User: How does this nanobody sit on its target, immunity protein 8 of a Capnocytophaga polymorphic toxin system?

Target: MKELLFEEDKEYVAIVEASKCRTYIGFIEALNEAFFIHTGQEPHINDTMWYIFSSDVGHRKIKMLFMRSGALKKLPIYDEIIADLIQWKRYWESENAKNQLEWEFC

Starting nanobody: QVQLQESGGGLVQAGGSLRLSCAASAAPGVRLRFGWYRQAPGKERAAAAAAFGGGFGPAADSVKGRFTISRDNAKNTVYLQMNSLKPEDTAVYYCAAFIVSSPDDEYWGQGTQVTVSS

Structure prediction before any mutation:
Amino acid sequence: MKELLFEEDKEYVAIVEASKCRTYIGFIEALNEAFFIHTGQEPHINDTMWYIFSSDVGHRKIKMLFMRSGALKKLPIYDEIIADLIQWKRYWESENAKNQLEWEFC
Amino acid sequence: QVQLQESGGGLVQAGGSLRLSCAASAAPGVRLRFGWYRQAPGKERAAAAAAFGGGFGPAADSVKGRFTISRDNAKNTVYLQMNSLKPEDTAVYYCAAFIVSSPDDEYWGQGTQVTVSS
């Protein structure tokens, strides 16, 4: 929790392309793009989550803006995405009082 | 309705390992998300490891690299592998779940005690 408190009071805003979120793989890829994640390995949600919610490399205050999301709410995957975001928020905010995860669909 | 049953807790020496299990029973077709939480004496319940969707994310900083969560979808069971245990890992460990389509309705097991002695 030490030398990696990058811009502790500032919010990181991740622009997530919701038109890519038609499959779970597409959702992973959209997150990787929004957070500039390049692991050199096959994309996997565990690797993505490690980067986003690691106090070693991540940000404490995160806001995800899901752009072009008009059709997303009608897709079956929408419930899966919301469930993930809710669980990630519960995890992240329980880890440290300064941690915050928010999202908007635009 | 979802019912959760934890097992695998107990007393272990520092540096040792334990594997916790959480078996879920739910109606066919119900999609669940799981998480492991712990509560030490005098403290509020906190995430011990997070299970996410089809993947598994990082654990809390205090357990990073030592705890790993996994899932057997065929058995509707999640596991918490705990390695390099320390006395500060002593707590009641809870499995929690929610139904994907109704995330505000959380289900909890009764908890399993983990005690790490020095």

Model: It lies across a mostly helical surface. From CDR1, Arg31 and Arg33 form salt bridges with target Glu80, and Arg33 also with target Asp84. From CDR2, Phe52 nestles among target Met49, Gln87, Trp88 and Tyr91, flanked by backbone hydrogen bonds. CDR3 covers the target helix from Asp79 to Arg90. Numbering is sequential along each chain, not by an antibody scheme.

All structures and binding effects here are computational predictions, not experimental measurements.

User: What does G55T/S101N do?

Model: This mutant greatly underperforms the starting design in silico. Binder Gly55 originally grazes target Ile45 and Asn46, and binder Ser101 grazes target Asp79. The mutant has no reliable placement, which such light contacts do not explain.

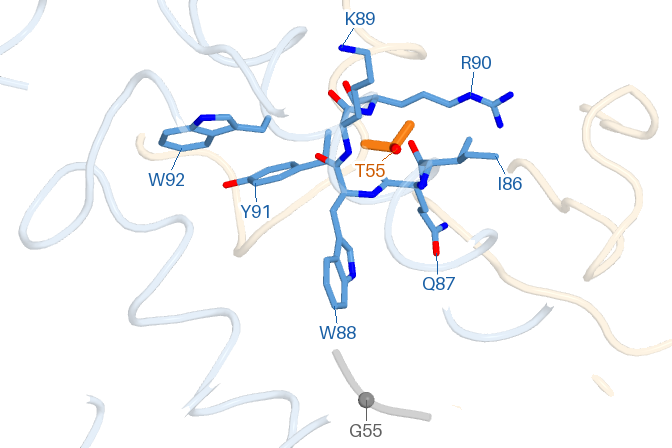
G55T overlaid on the earlier pose, old side chain gray and new orange, with target Ile86 through Trp92 in blue. In every panel, a dashed line is a polar contact in that particular model; only those that persist from model to model count as bonds in the text.

User: And G57A/F98P?

Model: It also underperforms by a wide margin, with no dependable pose. Beforehand, binder Gly57 brushes target Asn46, and binder Phe98 rests against target Ala83 and Gln87. Proline removes that aromatic surface and restricts the backbone, either of which might hurt.

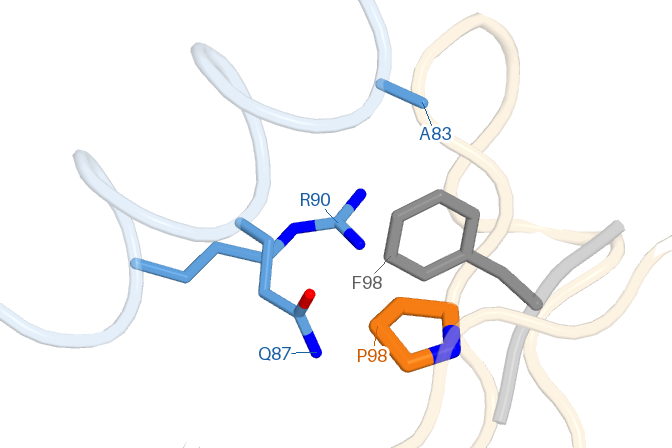
F98P on the earlier pose, with target Ala83, Gln87 and Arg90.

User: What about G53M/A59S in CDR2?

Model: The pair underperforms heavily in silico. Binder Gly53 and Ala59 normally make backbone hydrogen bonds to target Asp84 and Tyr91, respectively. New side chains may disturb that close approach, but the mutant's position is uncertain.

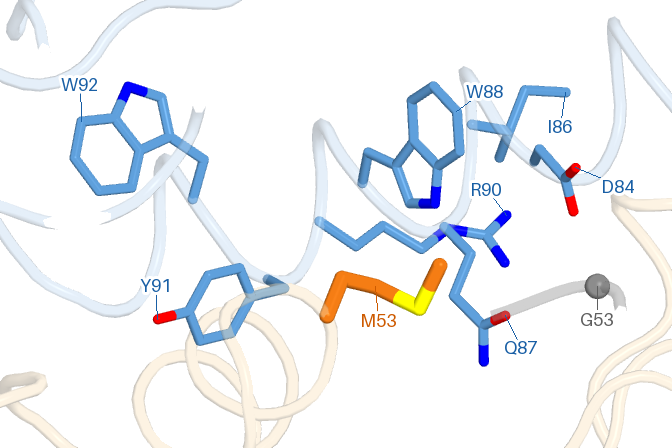
G53M on the earlier pose, with target Asp84, Gln87 and Trp88.

User: How does G53S/F56I fare?

Model: It performs about level with the start, which remains the working design. Binder positions 53 and 56 lose their backbone hydrogen bonds to target Asp84 and Asn46. Binder Ala51 also releases target Gln87, and binder Phe52 leaves target Trp88. Why these losses cost so little is unclear.

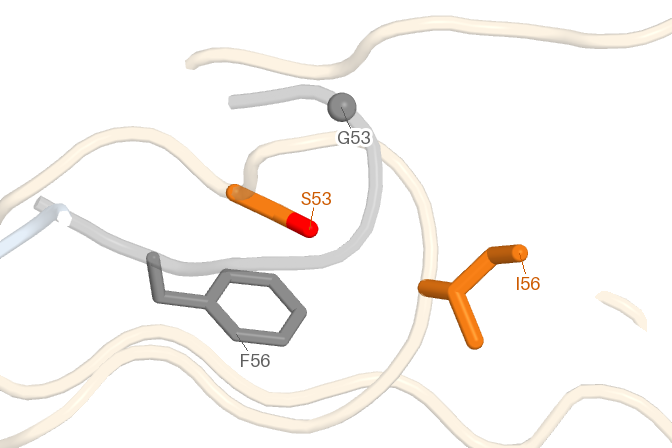
G53S/F56I, with the earlier binder overlaid on the new pose.

User: And G53S/F98A?

Model: This combination underperforms severely in silico and cannot be placed reliably. Since Ser53 is tolerated alongside F56I, suspicion falls on removing the binder's Phe98 ring from target Ala83 and Gln87, though F98A is not tested alone.

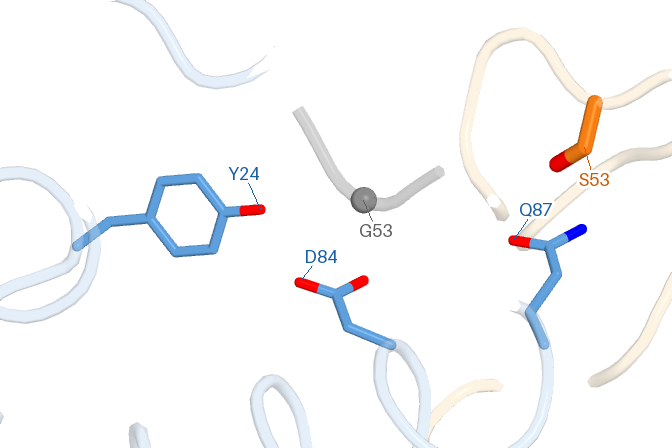
G53S on the earlier pose, with target Tyr24, Asp84 and Gln87.

User: What happens with A51Q/V100H?

Model: It strongly underperforms, leaving the pose unresolved. In the working design, Ala51 bonds through its backbone to target Gln87, while Val100 fits against target Asp79, Glu80 and Ala83. Both replacements are larger and more polar, and may fit poorly.

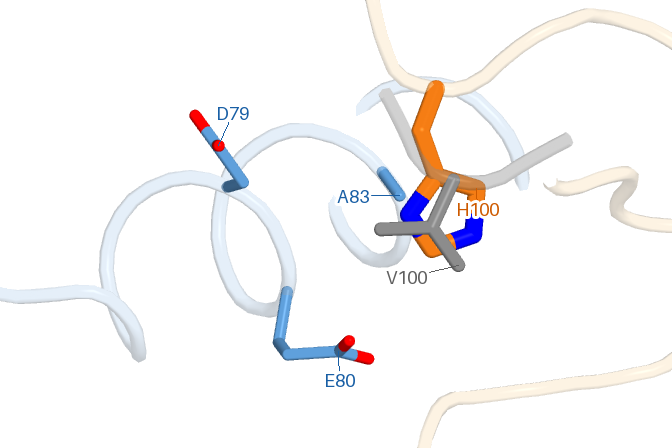
V100H with target Asp79, Glu80 and Ala83.

User: What about F34S/V100F?

Model: Again the mutant underperforms badly in silico, without a trustworthy pose. Binder Phe34 holds target Gln87 through its backbone, so its ring may matter mainly to the nanobody's fold. Phenylalanine at binder position 100 could also crowd the helix where valine fits.

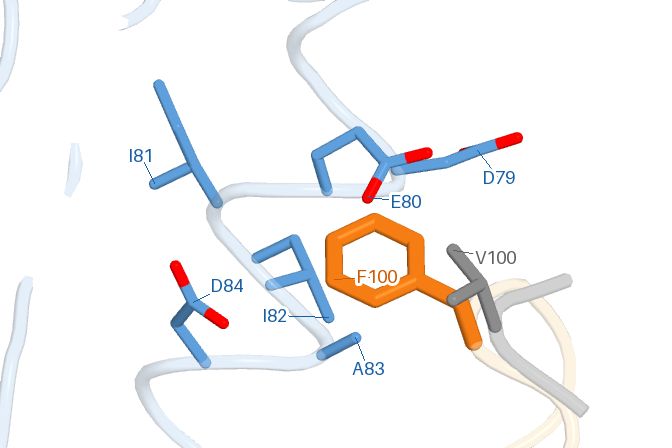
V100F on the earlier pose, with target Asp79 through Asp84.

User: And F52W/F98Y?

Model: Although both positions stay aromatic, it underperforms by far. The binder's two phenylalanines both meet target Gln87, and no convincing pose emerges after their replacement. There may be little room for a larger ring or an added hydroxyl.

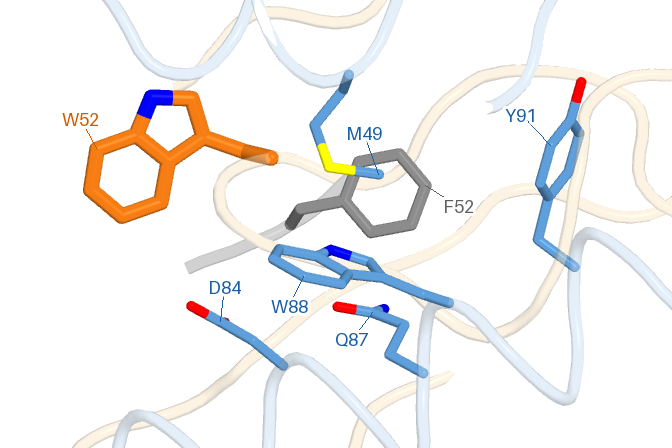
F52W on the earlier pose, with target Met49, Gln87, Trp88 and Tyr91.

User: How does R33L/A59Y do?

Model: It underperforms sharply in silico, and its placement is uncertain. Leucine cannot reproduce binder Arg33's salt bridges to target Glu80 and Asp84. Tyrosine also adds bulk where binder Ala59's backbone meets target Tyr91, so either substitution could contribute.

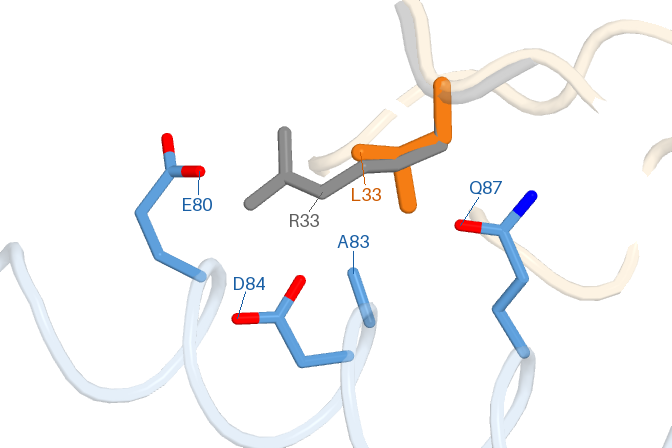
R33L on the earlier pose, with target Glu80, Ala83 and Asp84.

User: What about G57T/E106L?

Model: This mutant greatly outperforms the start in silico and becomes the working design. Binder Thr57 only brushes target Asn46, as glycine does. In CDR3, Leu106 gives up glutamate's salt bridge but still lies against target Arg90, whose long hydrocarbon stem can suit a nonpolar neighbor.

Binder Phe56 now leans on target Asn46, while binder Arg33 leaves target Ala83. Threonine may steady CDR2, but the two substitutions' effects cannot be separated.

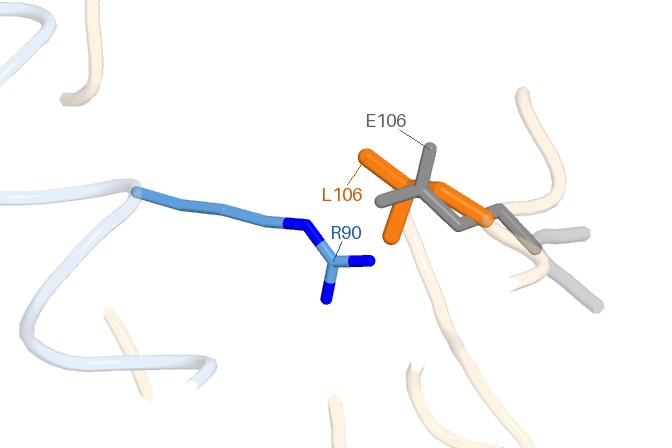
E106L with target Arg90.

User: What does G53I/A59W do from there?

Model: It underperforms the new working design. Binder Trp59 keeps the backbone bond to target Tyr91 and adds contact with target Trp50, but binder Ile53 loses the bond to target Asp84. Binder Ala47, Ala50 and Phe52 also lose target Ser94, Gln87 and Met49, respectively, which plausibly outweighs the gain.

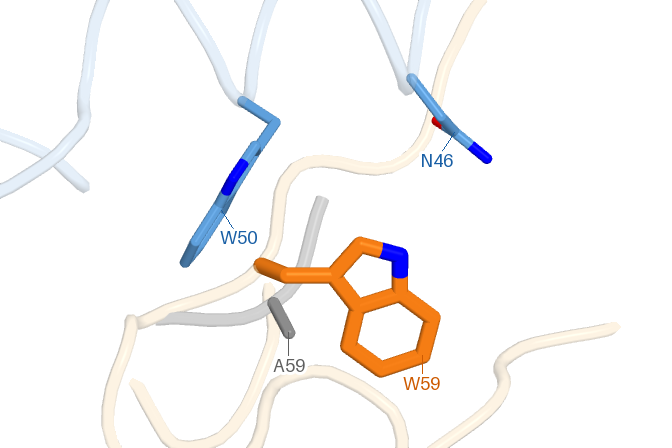
A59W with target Asn46 and Trp50.

User: And F52Q/L106F?

Model: In silico, it underperforms drastically, with no reliable pose. Polar glutamine is probably a poor substitute for binder Phe52 against target Met49 and Trp88. Replacing binder Leu106 beside target Arg90 may contribute too.

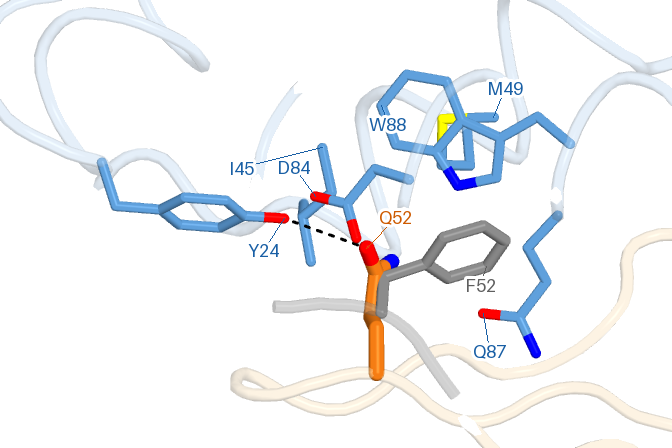
F52Q with target Met49, Asp84, Gln87 and Trp88.

User: How about G35N/A51L?

Model: The result is essentially a tie, so neither substitution is kept. Binder Asn35 turns a glancing contact with target Gln87 into a hydrogen bond, binder Arg33 gains one there too, and binder Leu51 preserves its backbone bond. Binder Phe56 replaces Pro58 against target Met49. Losing binder Gly53's bond to target Asp84 may offset the gains.

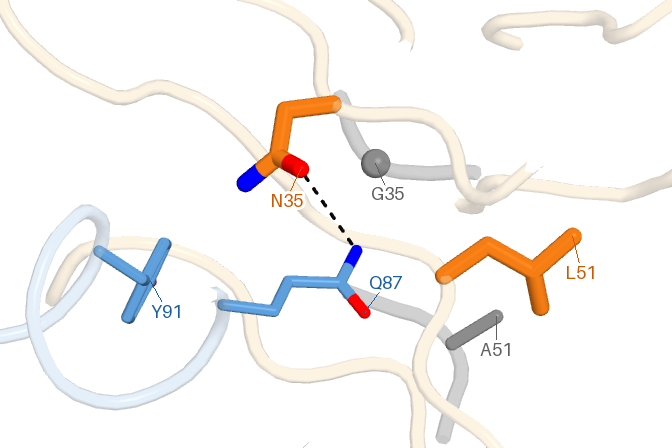
G35N/A51L with target Gln87 and Tyr91.

User: What happens with F56G/P58F?

Model: It outperforms the working design in silico, and both substitutions carry forward. Without its ring, binder position 56 only skims target Ile45 and Asn46. Binder Phe58 keeps proline's contact with target Met49 and also reaches target Tyr91. An aromatic ring seems better spent on this hydrophobic patch, although altered loop flexibility could also help.

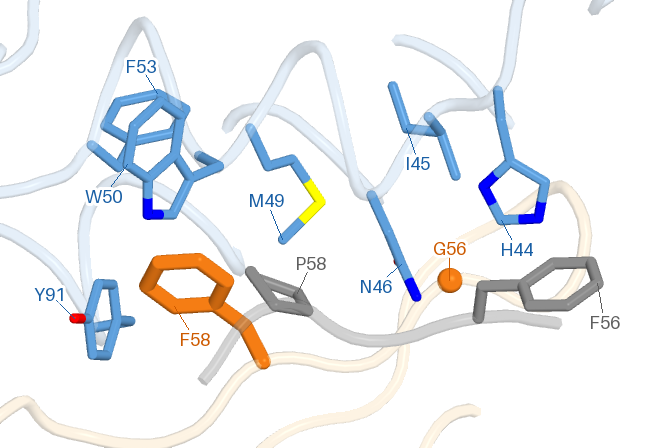
F56G/P58F with target Ile45, Asn46, Met49, Trp50 and Tyr91.

User: And G53V/D104F?

Model: That mutant underperforms by a large margin, and the pose shifts. Binder Phe104 turns faint contacts into packing against target Ile86 and a backbone bond to target Arg90. However, binder Val53 loses the backbone bonds that glycine now makes to target Tyr24 and Asp84. Binder Ala51, Phe52 and Asp61 also part from target Gln87, Met49 and Ser55, suggesting wider disruption around CDR2.

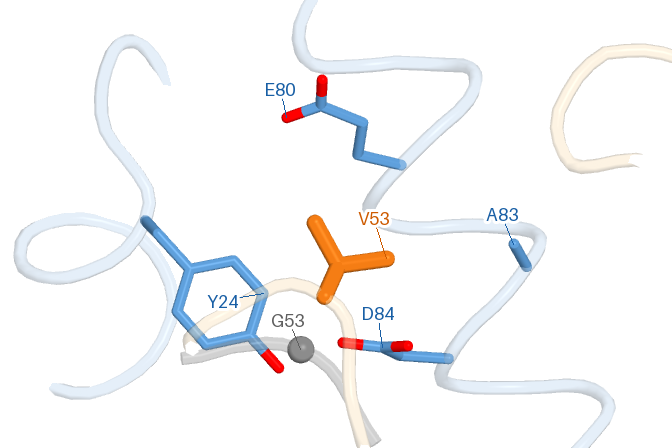
G53V with target Tyr24, Glu80, Ala83 and Asp84.

User: What about A50S/I99P?

Model: The pair outperforms in silico and joins the working design. Binder Ser50 sits against target Gln87, as alanine does, and neither residue at binder position 99 makes a lasting target contact. Elsewhere, binder Phe58 gains target Trp50 and binder Val100 gains target Ala83, while binder Asp61 loses its bond to target Ser55. The benefit may be indirect, perhaps through proline shaping CDR3.

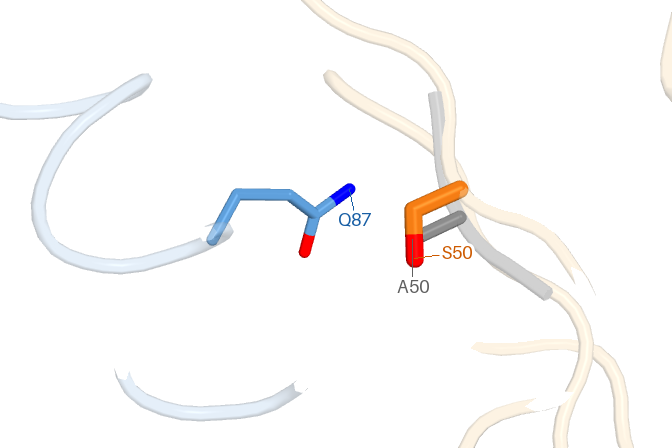
A50S with target Gln87.

User: How does F58L/F98L compare?

Model: It greatly underperforms. Binder Leu58 keeps target Met49 and Tyr91 but trades target Trp50 for target Phe53. Binder Leu98 keeps target Ala83 but trades target Gln87 for Ile86. Binder Pro103 gains target Ile82 yet loses its backbone bond to target Arg90, and binder Asp61 approaches the like-charged target Glu95. Hydrophobicity alone apparently cannot replace this pair of rings.

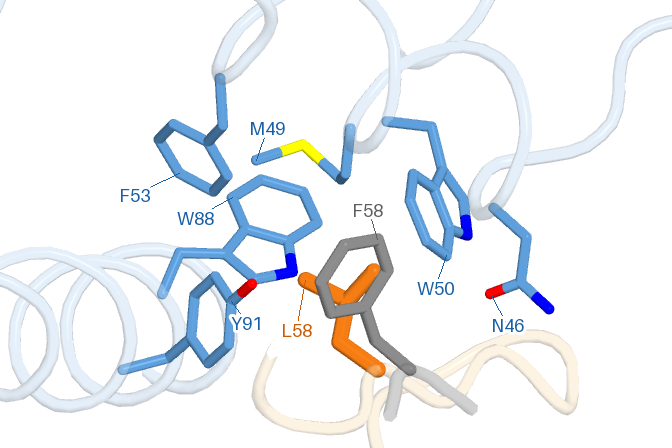
F58L with target Met49, Trp50, Phe53 and Tyr91.

User: And R31D/V100I?

Model: Performance in silico is about unchanged, and the working design stays. Binder Asp31 loses arginine's salt bridge to target Glu80. Binder Ile100 also leaves that glutamate but retains target Asp79 and Ala83. The bridge thus appears dispensable, at least in this pairing.

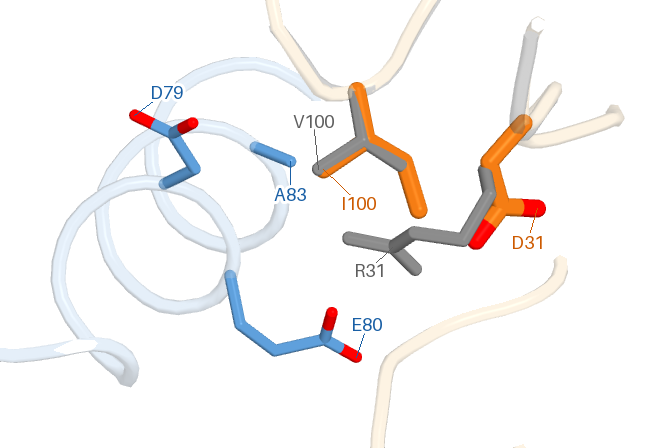
R31D/V100I with target Asp79, Glu80 and Ala83.

User: What does G53W/G54V do?

Model: It underperforms markedly in silico, falling far behind. Binder Trp53 lies against target Tyr24 but forfeits the backbone bonds to that residue and target Asp84. Binder Val54 loses glycine's light touch on the same tyrosine. Binder Arg33 gains contacts with target Glu80's backbone and Ala83, apparently too little to offset a bulkier, less flexible turn.

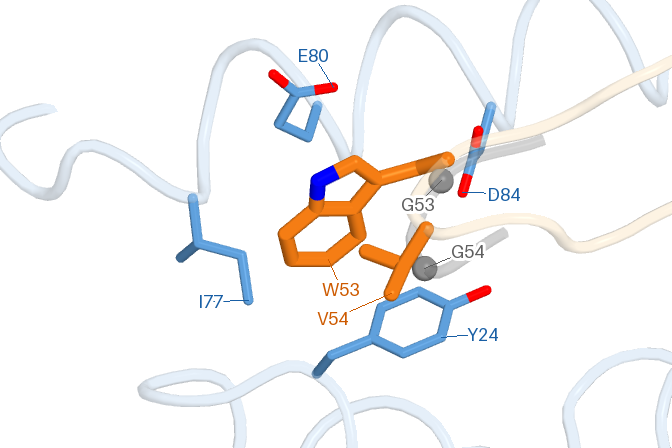
G53W/G54V with target Tyr24, Ile77, Glu80 and Asp84.

User: Which design comes out best, and what does this target want?

Model: The best carries A50S/F56G/G57T/P58F/I99P/E106L. It far outperforms the start in silico, with a confidently predicted interface.

Final nanobody: QVQLQESGGGLVQAGGSLRLSCAASAAPGVRLRFGWYRQAPGKERAAAASAFGGGGTFAADSVKGRFTISRDNAKNTVYLQMNSLKPEDTAVYYCAAFPVSSPDDLYWGQGTQVTVSS

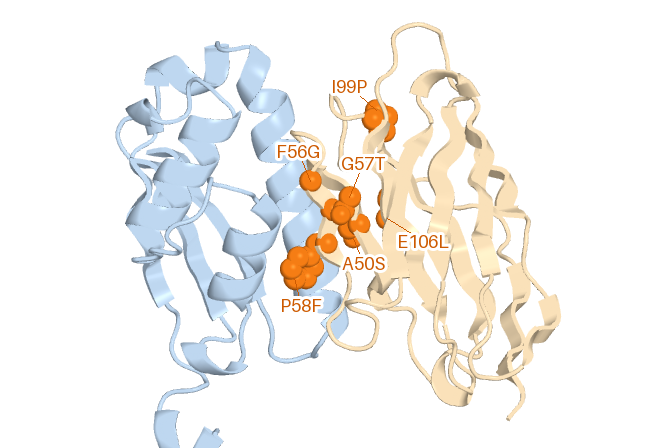
The final complex, target pale blue and binder pale orange, with side chains that differ from the start as orange spheres.

The predictions favor phenylalanines at binder positions 52 and 58, together covering target Met49, Trp50, Trp88 and Tyr91, and another at 98 against target Ala83 and Gln87. They favor aliphatic side chains along the helix: valine or isoleucine at binder position 100, Pro103 by target Ile86, and Leu106 by target Arg90. Binder Ser50, Gly56, Thr57 and Pro99 accompany the gains and may help shape the loops.

On the polar side, they favor binder Arg33 facing target Glu80 and Asp84, backbone bonds from binder positions 34 and 51 to target Gln87, and a small residue at 53, preferably glycine, whose backbone reaches target Tyr24 and Asp84.

Because every mutant changes two residues, these individual preferences are inferences. Within that limit, the predictions argue against bulk at binder position 53, aromatic rings at 100, replacing Arg33 or the three interface phenylalanines, and adding a hydrophobic contact at the expense of CDR2's backbone hydrogen bonds.